# A minibinder against a Lachnospiraceae YhcH/YjgK/YiaL family protein

An aspartate on one of the target's strands was the site's most distinctive residue, its carboxylate met by neighbouring polar side chains of the binder. The target was a YhcH/YjgK/YiaL family protein from unclassified Lachnospiraceae, possibly one domain of it, and the binder had 70 residues.

Target sequence: MIFDKIENWERYLGISGNLDKAFKYMAETDLSSLEDGRHEIDGDNVFINVMQADTNPDKKEYEFHEKYYDIQIDLAGCEDIWFSTAYEEITRPYKEDGDIGMGICKGETVCHLSPGRFAVCEPEEPHLPGVAPGAEGEHIRKAVIKVRK

Starting binder: VKLSDMSEAEAKRLADKARELMDAGLSNTEISAKIRAILSEKYDGVTDEDFSDFMFYIVVEIKLRGLFYQ

Computed backbone of the complex, before any changes:
Amino acid sequence: MIFDKIENWERYLGISGNLDKAFKYMAETDLSSLEDGRHEIDGDNVFINVMQADTNPDKKEYEFHEKYYDIQIDLAGCEDIWFSTAYEEITRPYKEDGDIGMGICKGETVCHLSPGRFAVCEPEEPHLPGVAPGAEGEHIRKAVIKVRK
Amino acid sequence: VKLSDMSEAEAKRLADKARELMDAGLSNTEISAKIRAILSEKYDGVTDEDFSDFMFYIVVEIKLRGLFYQ
């Protein structure tokens, strides 16, 4: 898990070539100007999804990936992303075709994501995005950069 | 007609529809509501668990096509 201001992006260079491409794109592109949907940065190795979402105060199922990192960025509005180190229970076994599995965790860390910040979800790392910071859900616009491991 | 009777081809068409709605700027809540309405109209006895399972299938199909992930 990495959580920082977008302006500090250079701190995280050198992990992998695909992550370097993603961080440079995040720093050098006006992400808010992108249309909703998928935009390729380097084919399936690095791409960005821009989407509308509603936060939810009652989300419980953590997700994980095995093939991709996530770089999560809020373009408008705020969300909490919870992280854990281990699953107490797997509720949906990993599906290779979708690069996703789900389970129940104890929340160990929360990141308050907002415009100007980013969070990195590592492969196999349990994470729970889209949690409402308050008692009610709110509309947000977000980008997720997918980075092939 | 029960949800378990849905063909693979129809399920994939609904995944395509979910992607189209996402690309059109609908939120996850709006997409879920539209998919649930379609299932309830076409199939009998769709439970909350059936819907949750189907939405996970939709997520997997969207991700398989290299589309949208969180």
């Amino acid at each position: 898990m990495i959580f920082d201001k977008i302006e500090n992006w250079e701190r995280y260079l050198g992990i992998s070539g695909n992550l370097d491409k993603a961080f440079k794109y995040m720093a050098e592109t006006d992400l808010s100007s992108l249309e909703d949907g998928r935009h390729e940065i380097d084919g399936d190795n690095v791409f960005i999804n821009v989407m509308q979402a509603d936060t939810n105060p009652d989300k419980k199922e953590y997700e994980f990936h095995e093939k991709y990192y996530d770089i999560q960025i809020d373009l408008a509005g705020c969300e909490d992303i919870w992280f854990s180190t281990a699953y107490e229970e797997i509720t949906r076994p990993y599906k290779e075709d979708g690069d996703i599995g789900m389970g129940i965790c104890k929340g160990e860390t929360v990141c308050h994501l907002s415009p100007g910040r980013f969070a990195v979800c590592e492969p196999e790392e349990p994470h729970l995005p889209g949690v409402a910071p308050g008692a009610e859900g709110e509309h947000i616009r977000k980008a997720v950069i997918k980075v092939r491991k | 007609v029960k949800l378990s009777d849905m063909s693979e081809a129809e399920a994939k068409r609904l995944a395509d529809k979910a992607r189209e709605l996402m690309d059109a700027g609908l939120s996850n809540t709006e997409i879920s509501a539209k998919i649930r309405a379609i299932l309830s109209e076409k199939y009998d006895g769709v439970t909350d668990e059936d819907f949750s399972d189907f939405m996970f299938y939709i997520v997997v199909e969207i991700k398989l096509r290299g589309l949208f992930y969180q």

Every structure here was modelled, and every verdict on binding was a prediction from the modelled interface, not a measurement. Each round edited the reference, meaning the best design so far, and was compared with it. All edits were to the binder.

## Helix 3 and the flanking contacts

Round 1 made L26G and K63M, and computed binding stayed about level. Binder loop position 26 only grazed target Gln52 with either residue. On helix 3, Lys63 had lain against target Gly98 and Ile100, near the like charge of Lys146. Methionine kept the packing and shed the charge, with no evident benefit, and the start remained the reference.

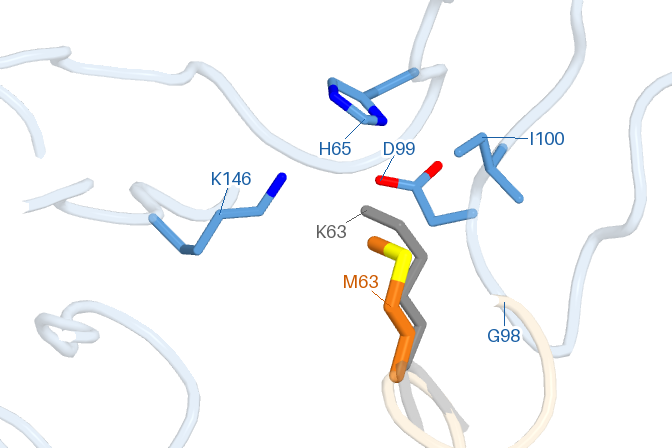
K63M, old side chain in gray and new in orange, with target residues including Gly98, Ile100 and Lys146 in blue. These views use one predicted model apiece and draw its polar contacts as dashes; the text counts only contacts that most of the models share.

In round 2, R19Y with T29R scored below the reference and was dropped. The variant could not be placed reliably on the target. Arg19, in helix 1, had made no lasting contact, whereas Thr29, in helix 2, had hydrogen-bonded to target Asp54. Arginine might complement that charge, but was perhaps too long to replace a close hydroxyl.

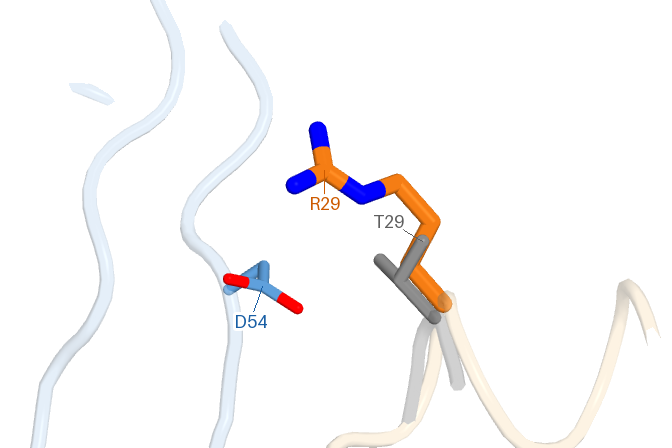
T29R beside target Asp54.

Round 3 combined K63L, F68Y and Y69T, scored alongside the reference, and was not kept. Leu63 packed much as methionine had. In the binder's C-terminal tail, position 68 left target Asn49 and Met51, while 69 stayed unengaged. The pose shifted, bringing Leu67 onto target Tyr68 but taking Asn28 off target Ala53 and Gln70 off Pro129.

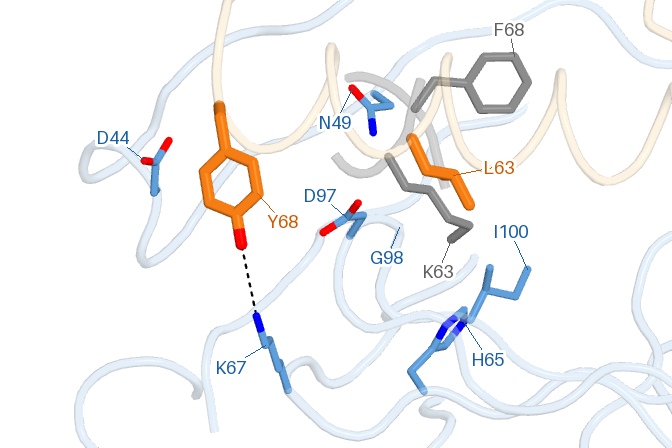
K63L and F68Y, with target residues including Asn49, Gly98 and Ile100.

D23P and L67I, in round 4, were predicted to leave the complex about as stable and were set aside. Neither helix 1 position 23 nor tail position 67 had more than a glancing contact, before or after. In a shifted pose, binder Arg65 and Tyr69 took over Lys63's packing on target Gly98 and Ile100, apparently an even exchange.

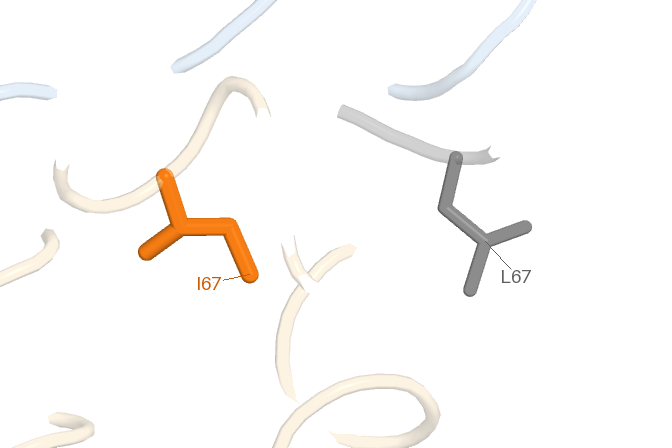
L67I, with the old binder laid onto the new pose and no target residue near enough to draw.

With N28D and K63N in round 5, computed binding went up sharply, giving a new reference. Asp28, in helix 2, retained asparagine's packing on target Ala53 and its hydrogen bond to the Asp54 backbone, despite the like charges. Asn63 gave up Ile100, escaped the repulsion from Lys146 and hydrogen-bonded to the backbone of target Gly98. Since uncharged methionine and leucine had brought no gain, that bond plausibly mattered, though Asp28 may also have contributed.

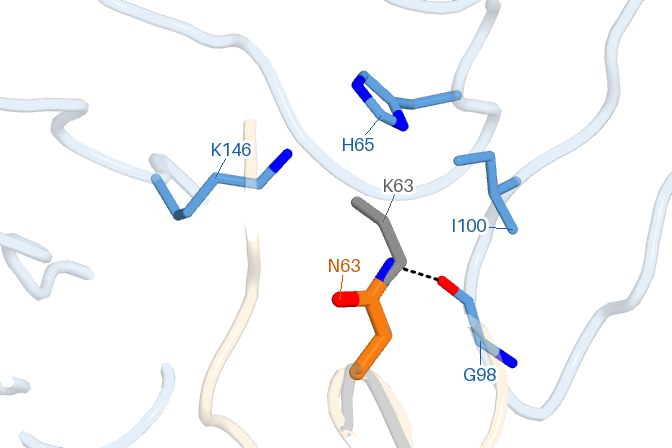
K63N among target His65, Gly98, Ile100 and Lys146.

## The strand around target Asp54

Round 6 introduced M22K, S27Y and L67Q, which were predicted to destabilize the complex severely and were discarded. No dependable pose emerged. Ser27, in the loop before helix 2, had nestled against target Gln52 and Ala53 while hydrogen-bonding to Asp54, and a tyrosine ring may not have fitted. Changing Leu67, which now rested on target Arg38, or the peripheral Met22 could also have hurt.

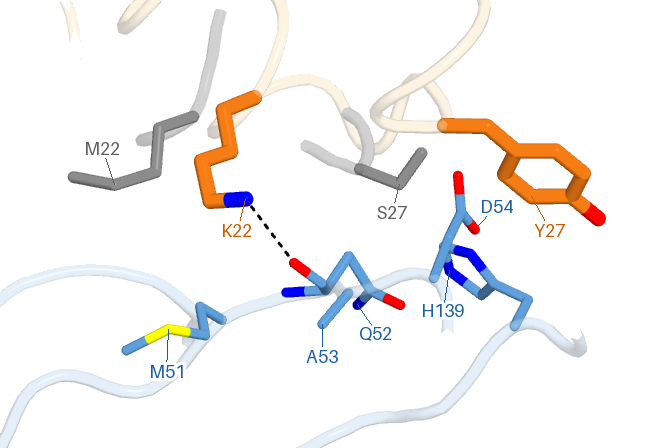
S27Y and M22K, with target Met51 through Asp54 and His139.

The round 7 variant, carrying D28N, T29S and Y69F, scored below the reference and was not adopted. Asn28 and Ser29 preserved the hydrogen bonds to target Asp54, and position 69 remained marginal. However, the pose moved, separating binder Asn63 from target Gly98 and Leu64 from Asp97. Those distant losses offered a likelier explanation than any local change.

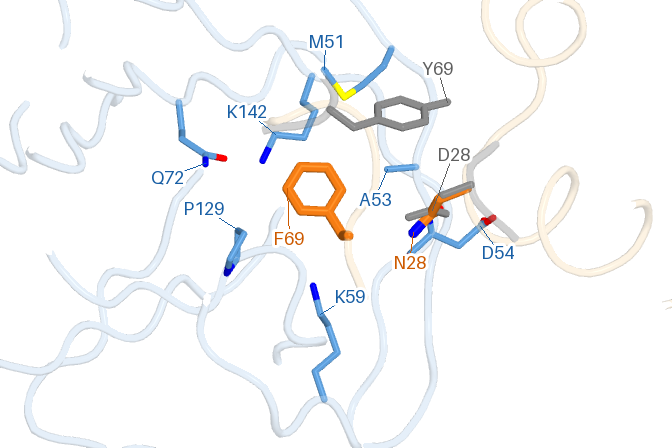
D28N and Y69F, with target residues including Met51, Ala53, Asp54 and Pro129.

Round 8 tried D28E and L64M, and computed binding went down steeply, so neither was kept. Met64, on helix 3, touched target Asp97 as leucine had. Glu28 lost the Ala53 packing and the Asp54 backbone bond, and binder Leu67 came off target Arg38. Aspartate and asparagine had both made that bond, suggesting that glutamate was one methylene too long.

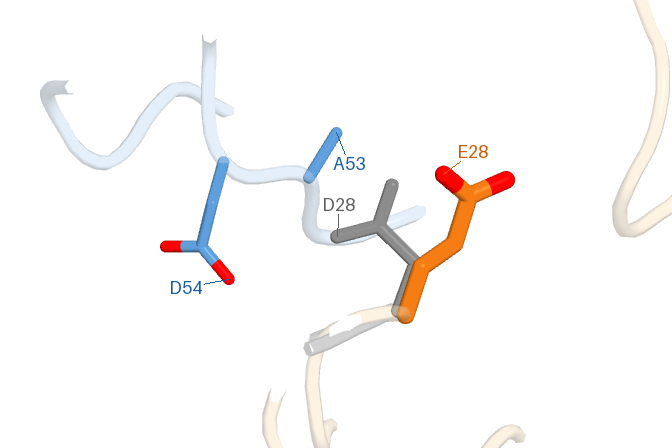
D28E next to target Ala53 and Asp54.

## The tail and the patch around target Arg92

Round 9's L64A and F68T were predicted to stabilize the complex, and the variant became the reference. Alanine still reached target Asp97. Phe68 had lain against target Phe47, Tyr68 and Lys146, its backbone bonded to Asn49. Thr68 instead packed on Asn49 and Met51 and hydrogen-bonded to Asn49. Binder Gly66 gained a backbone bond to Asn49 too, and Gln70 reached target Ala53. A small polar residue may have seated the tail better, although the edits were not separated.

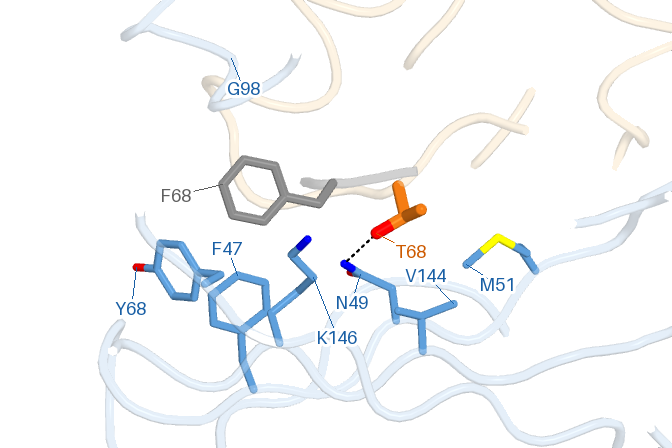
F68T, with target residues including Phe47, Asn49, Met51 and Lys146.

S27N and S52Y followed in round 10, scored below the reference, and were left behind. Asn27 reproduced serine's contacts. On helix 3, Ser52 had accepted a hydrogen bond from target Arg92, which tyrosine merely brushed. The bond was one candidate for the drop and the added bulk another.

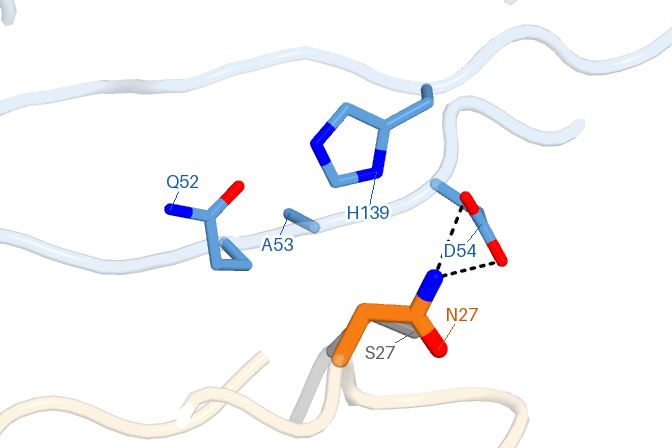
S27N with target Gln52, Ala53, Asp54 and His139.

Computed binding went down heavily in round 11, with S52Y, F56D and G66Y, and the reference stood. The model found no convincing placement. Phe56, on helix 3, had covered target Ile100, Met102 and the long side chains of Arg92 and Lys95, a largely nonpolar surface that aspartate would suit poorly. Replacing Gly66, whose backbone bonded to target Arg38 and Asn49, may have compounded the loss.

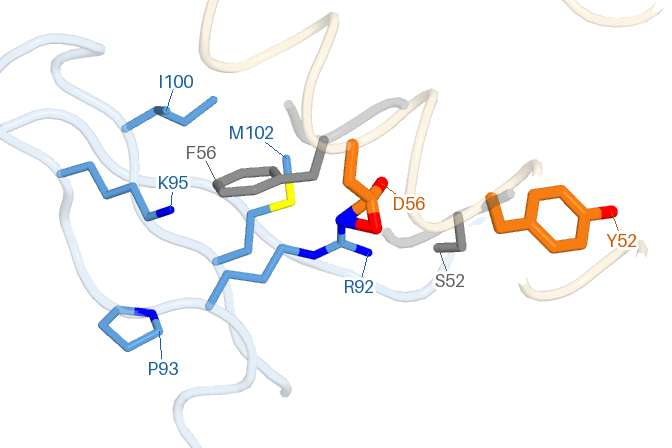
F56D and S52Y, with target Arg92, Pro93, Lys95, Ile100 and Met102.

Round 12 restored three starting residues through D28N, N63K and T68F. It scored far below the reference and was rejected. Asn28 kept its bond to the target Asp54 backbone but lost Ala53 and a backbone bond with Gln52. Lys63 forfeited the Gly98 bond and again approached Lys146, while Phe68 traded Asn49 and Met51 for Phe47. The pose shifted and other tail contacts loosened, supporting the replaced residues as a group.

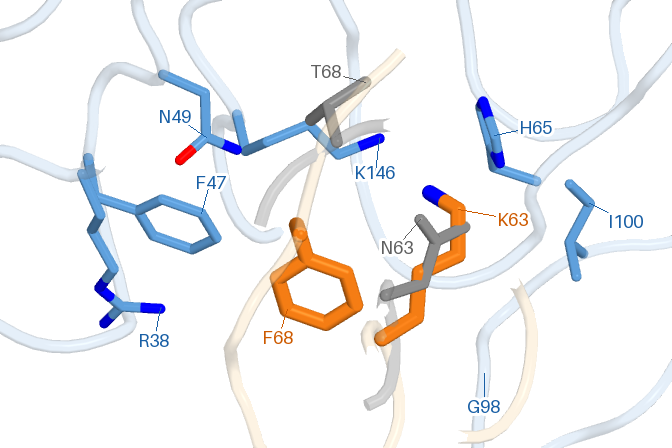
N63K and T68F, with target residues including Phe47, Asn49, Gly98 and Lys146.

## The rim near target Gly37, the tail and helix 3

In round 13, S4K, D23L and Y69L raised computed binding and were carried forward as the reference. Loop positions 4 and 69 had no persistent target contact before or after. Leu23 just reached target Gly37, and binder Leu67 gained packing there. Such modest changes did not clearly explain the result.

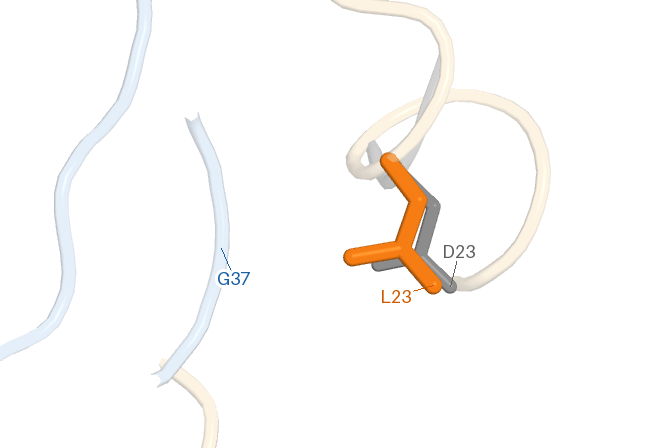
D23L near target Gly37.

L23V, G66I and Q70M made up round 14, which was predicted to destabilize the complex greatly and was discarded. Val23 remained peripheral. Ile66 packed on target Phe47 and Asn49 and kept the backbone bond to Arg38, but lost the one to Asn49, as Thr68 lost its own. Met70 abandoned glutamine's place against target Ala53, Pro129 and Lys142, and Leu67 moved from Gly37 and Arg38 to Phe47 and Tyr68. The new hydrophobic contacts apparently could not repay the tail's rearrangement.

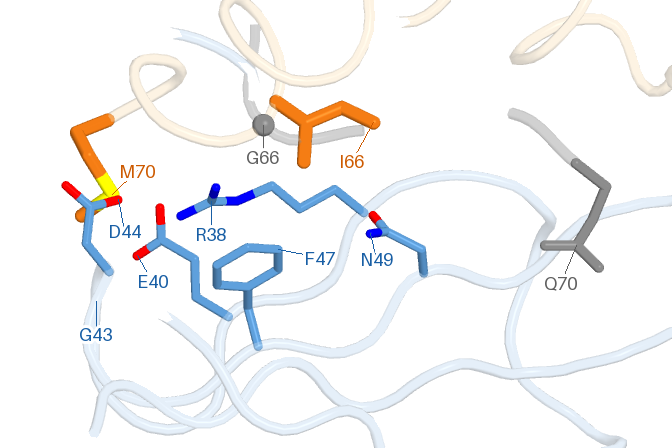
Q70M and G66I, with the old binder laid onto the new pose and target residues including Arg38, Glu40, Phe47 and Asn49.

Round 15 paired M22L with S52A, and computed binding hardly moved, leaving the reference in place. Position 22 lost only a faint touch on target Asp36. Alanine removed the hydrogen bond to target Arg92 at no apparent cost. That bond therefore looked dispensable, pointing to tyrosine's bulk or to S27N in round 10.

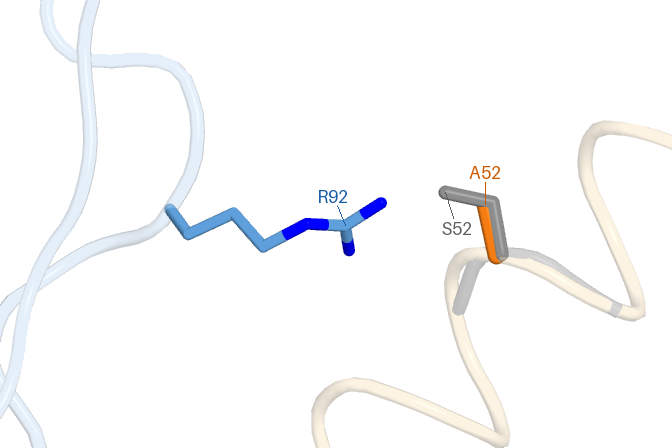
S52A facing target Arg92.

With S52Y and F56E, round 16 scored far below the reference and was not retained. Its pose was too uncertain to interpret. Tyr52 had still allowed a pose in round 10, so losing the Phe56 ring was the likelier cause. Neither acid tried at 56 appeared to replace its packing, despite the positive charges of target Arg92 and Lys95.

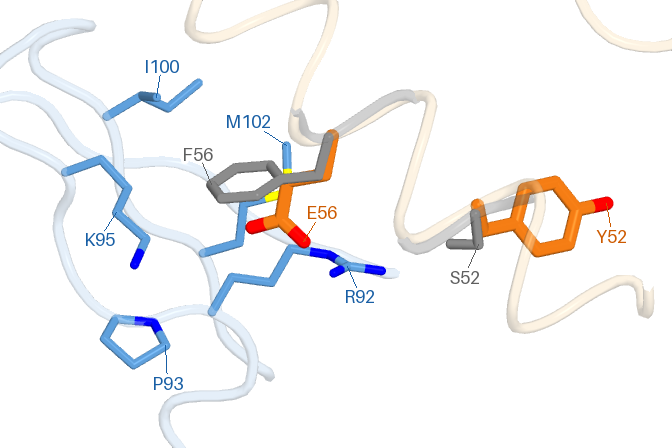
F56E and S52Y, laid onto the earlier design's pose, with target Arg92, Pro93, Lys95, Ile100 and Met102.

Round 17 made G25A and L67I, and computed binding went down, so both were dropped. Loop residue Ala25 gained packing on target Gln52, but Ile67 held only Arg38 and lost Gly37. Binder Gly66 lost its bond to Asn49, and Thr68 its packing on Asn49 and Met51. Isoleucine's branching may have disturbed this arrangement of the tail, although round 4 had tolerated it while position 67 was barely engaged.

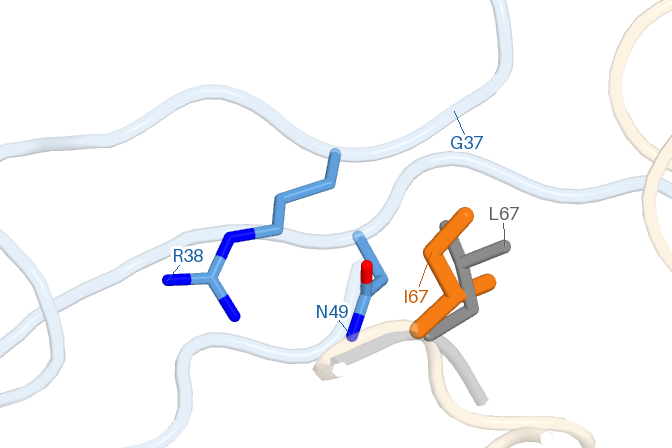
L67I with target Gly37, Arg38 and Asn49.

## The interface as a whole

The best design came from round 13 and carried S4K, D23L, N28D, K63N, L64A, F68T and Y69L. It scored far above the start, with a confidently predicted interface.

Final binder: VKLKDMSEAEAKRLADKARELMLAGLSDTEISAKIRAILSEKYDGVTDEDFSDFMFYIVVEINARGLTLQ

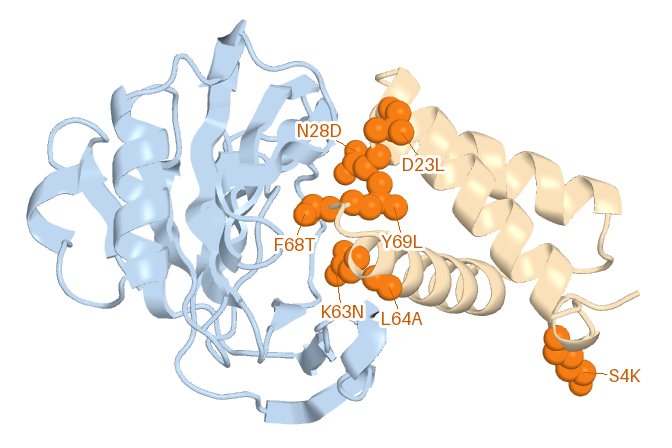
The final complex, target in pale blue and binder in pale orange, with side chains that differ from the start as orange spheres.

The predictions favored short polar residues at binder positions 27 to 29, with Ser, Asp and Thr gripping target Gln52 through Asp54. On helix 3, they favored an aromatic Phe56 on the Ile100 and Met102 patch, and Asn63 bonded to the Gly98 backbone. Binder Asp53 formed a salt bridge with target Arg92 and Val60 packed on Lys95, though neither was varied. Position 52 tolerated serine or alanine. The preferred tail had Gly66 and Thr68 bonding to target Asn49, Leu67 on Gly37 and Arg38, and Gln70 against Ala53, Pro129 and Lys142.

The predictions disfavored designs with longer or bulkier side chains at 27 to 29, 52 or 66, acids at 56, or lysine at 63 near target Lys146. Because edits always came in groups, each of these preferences remained an inference.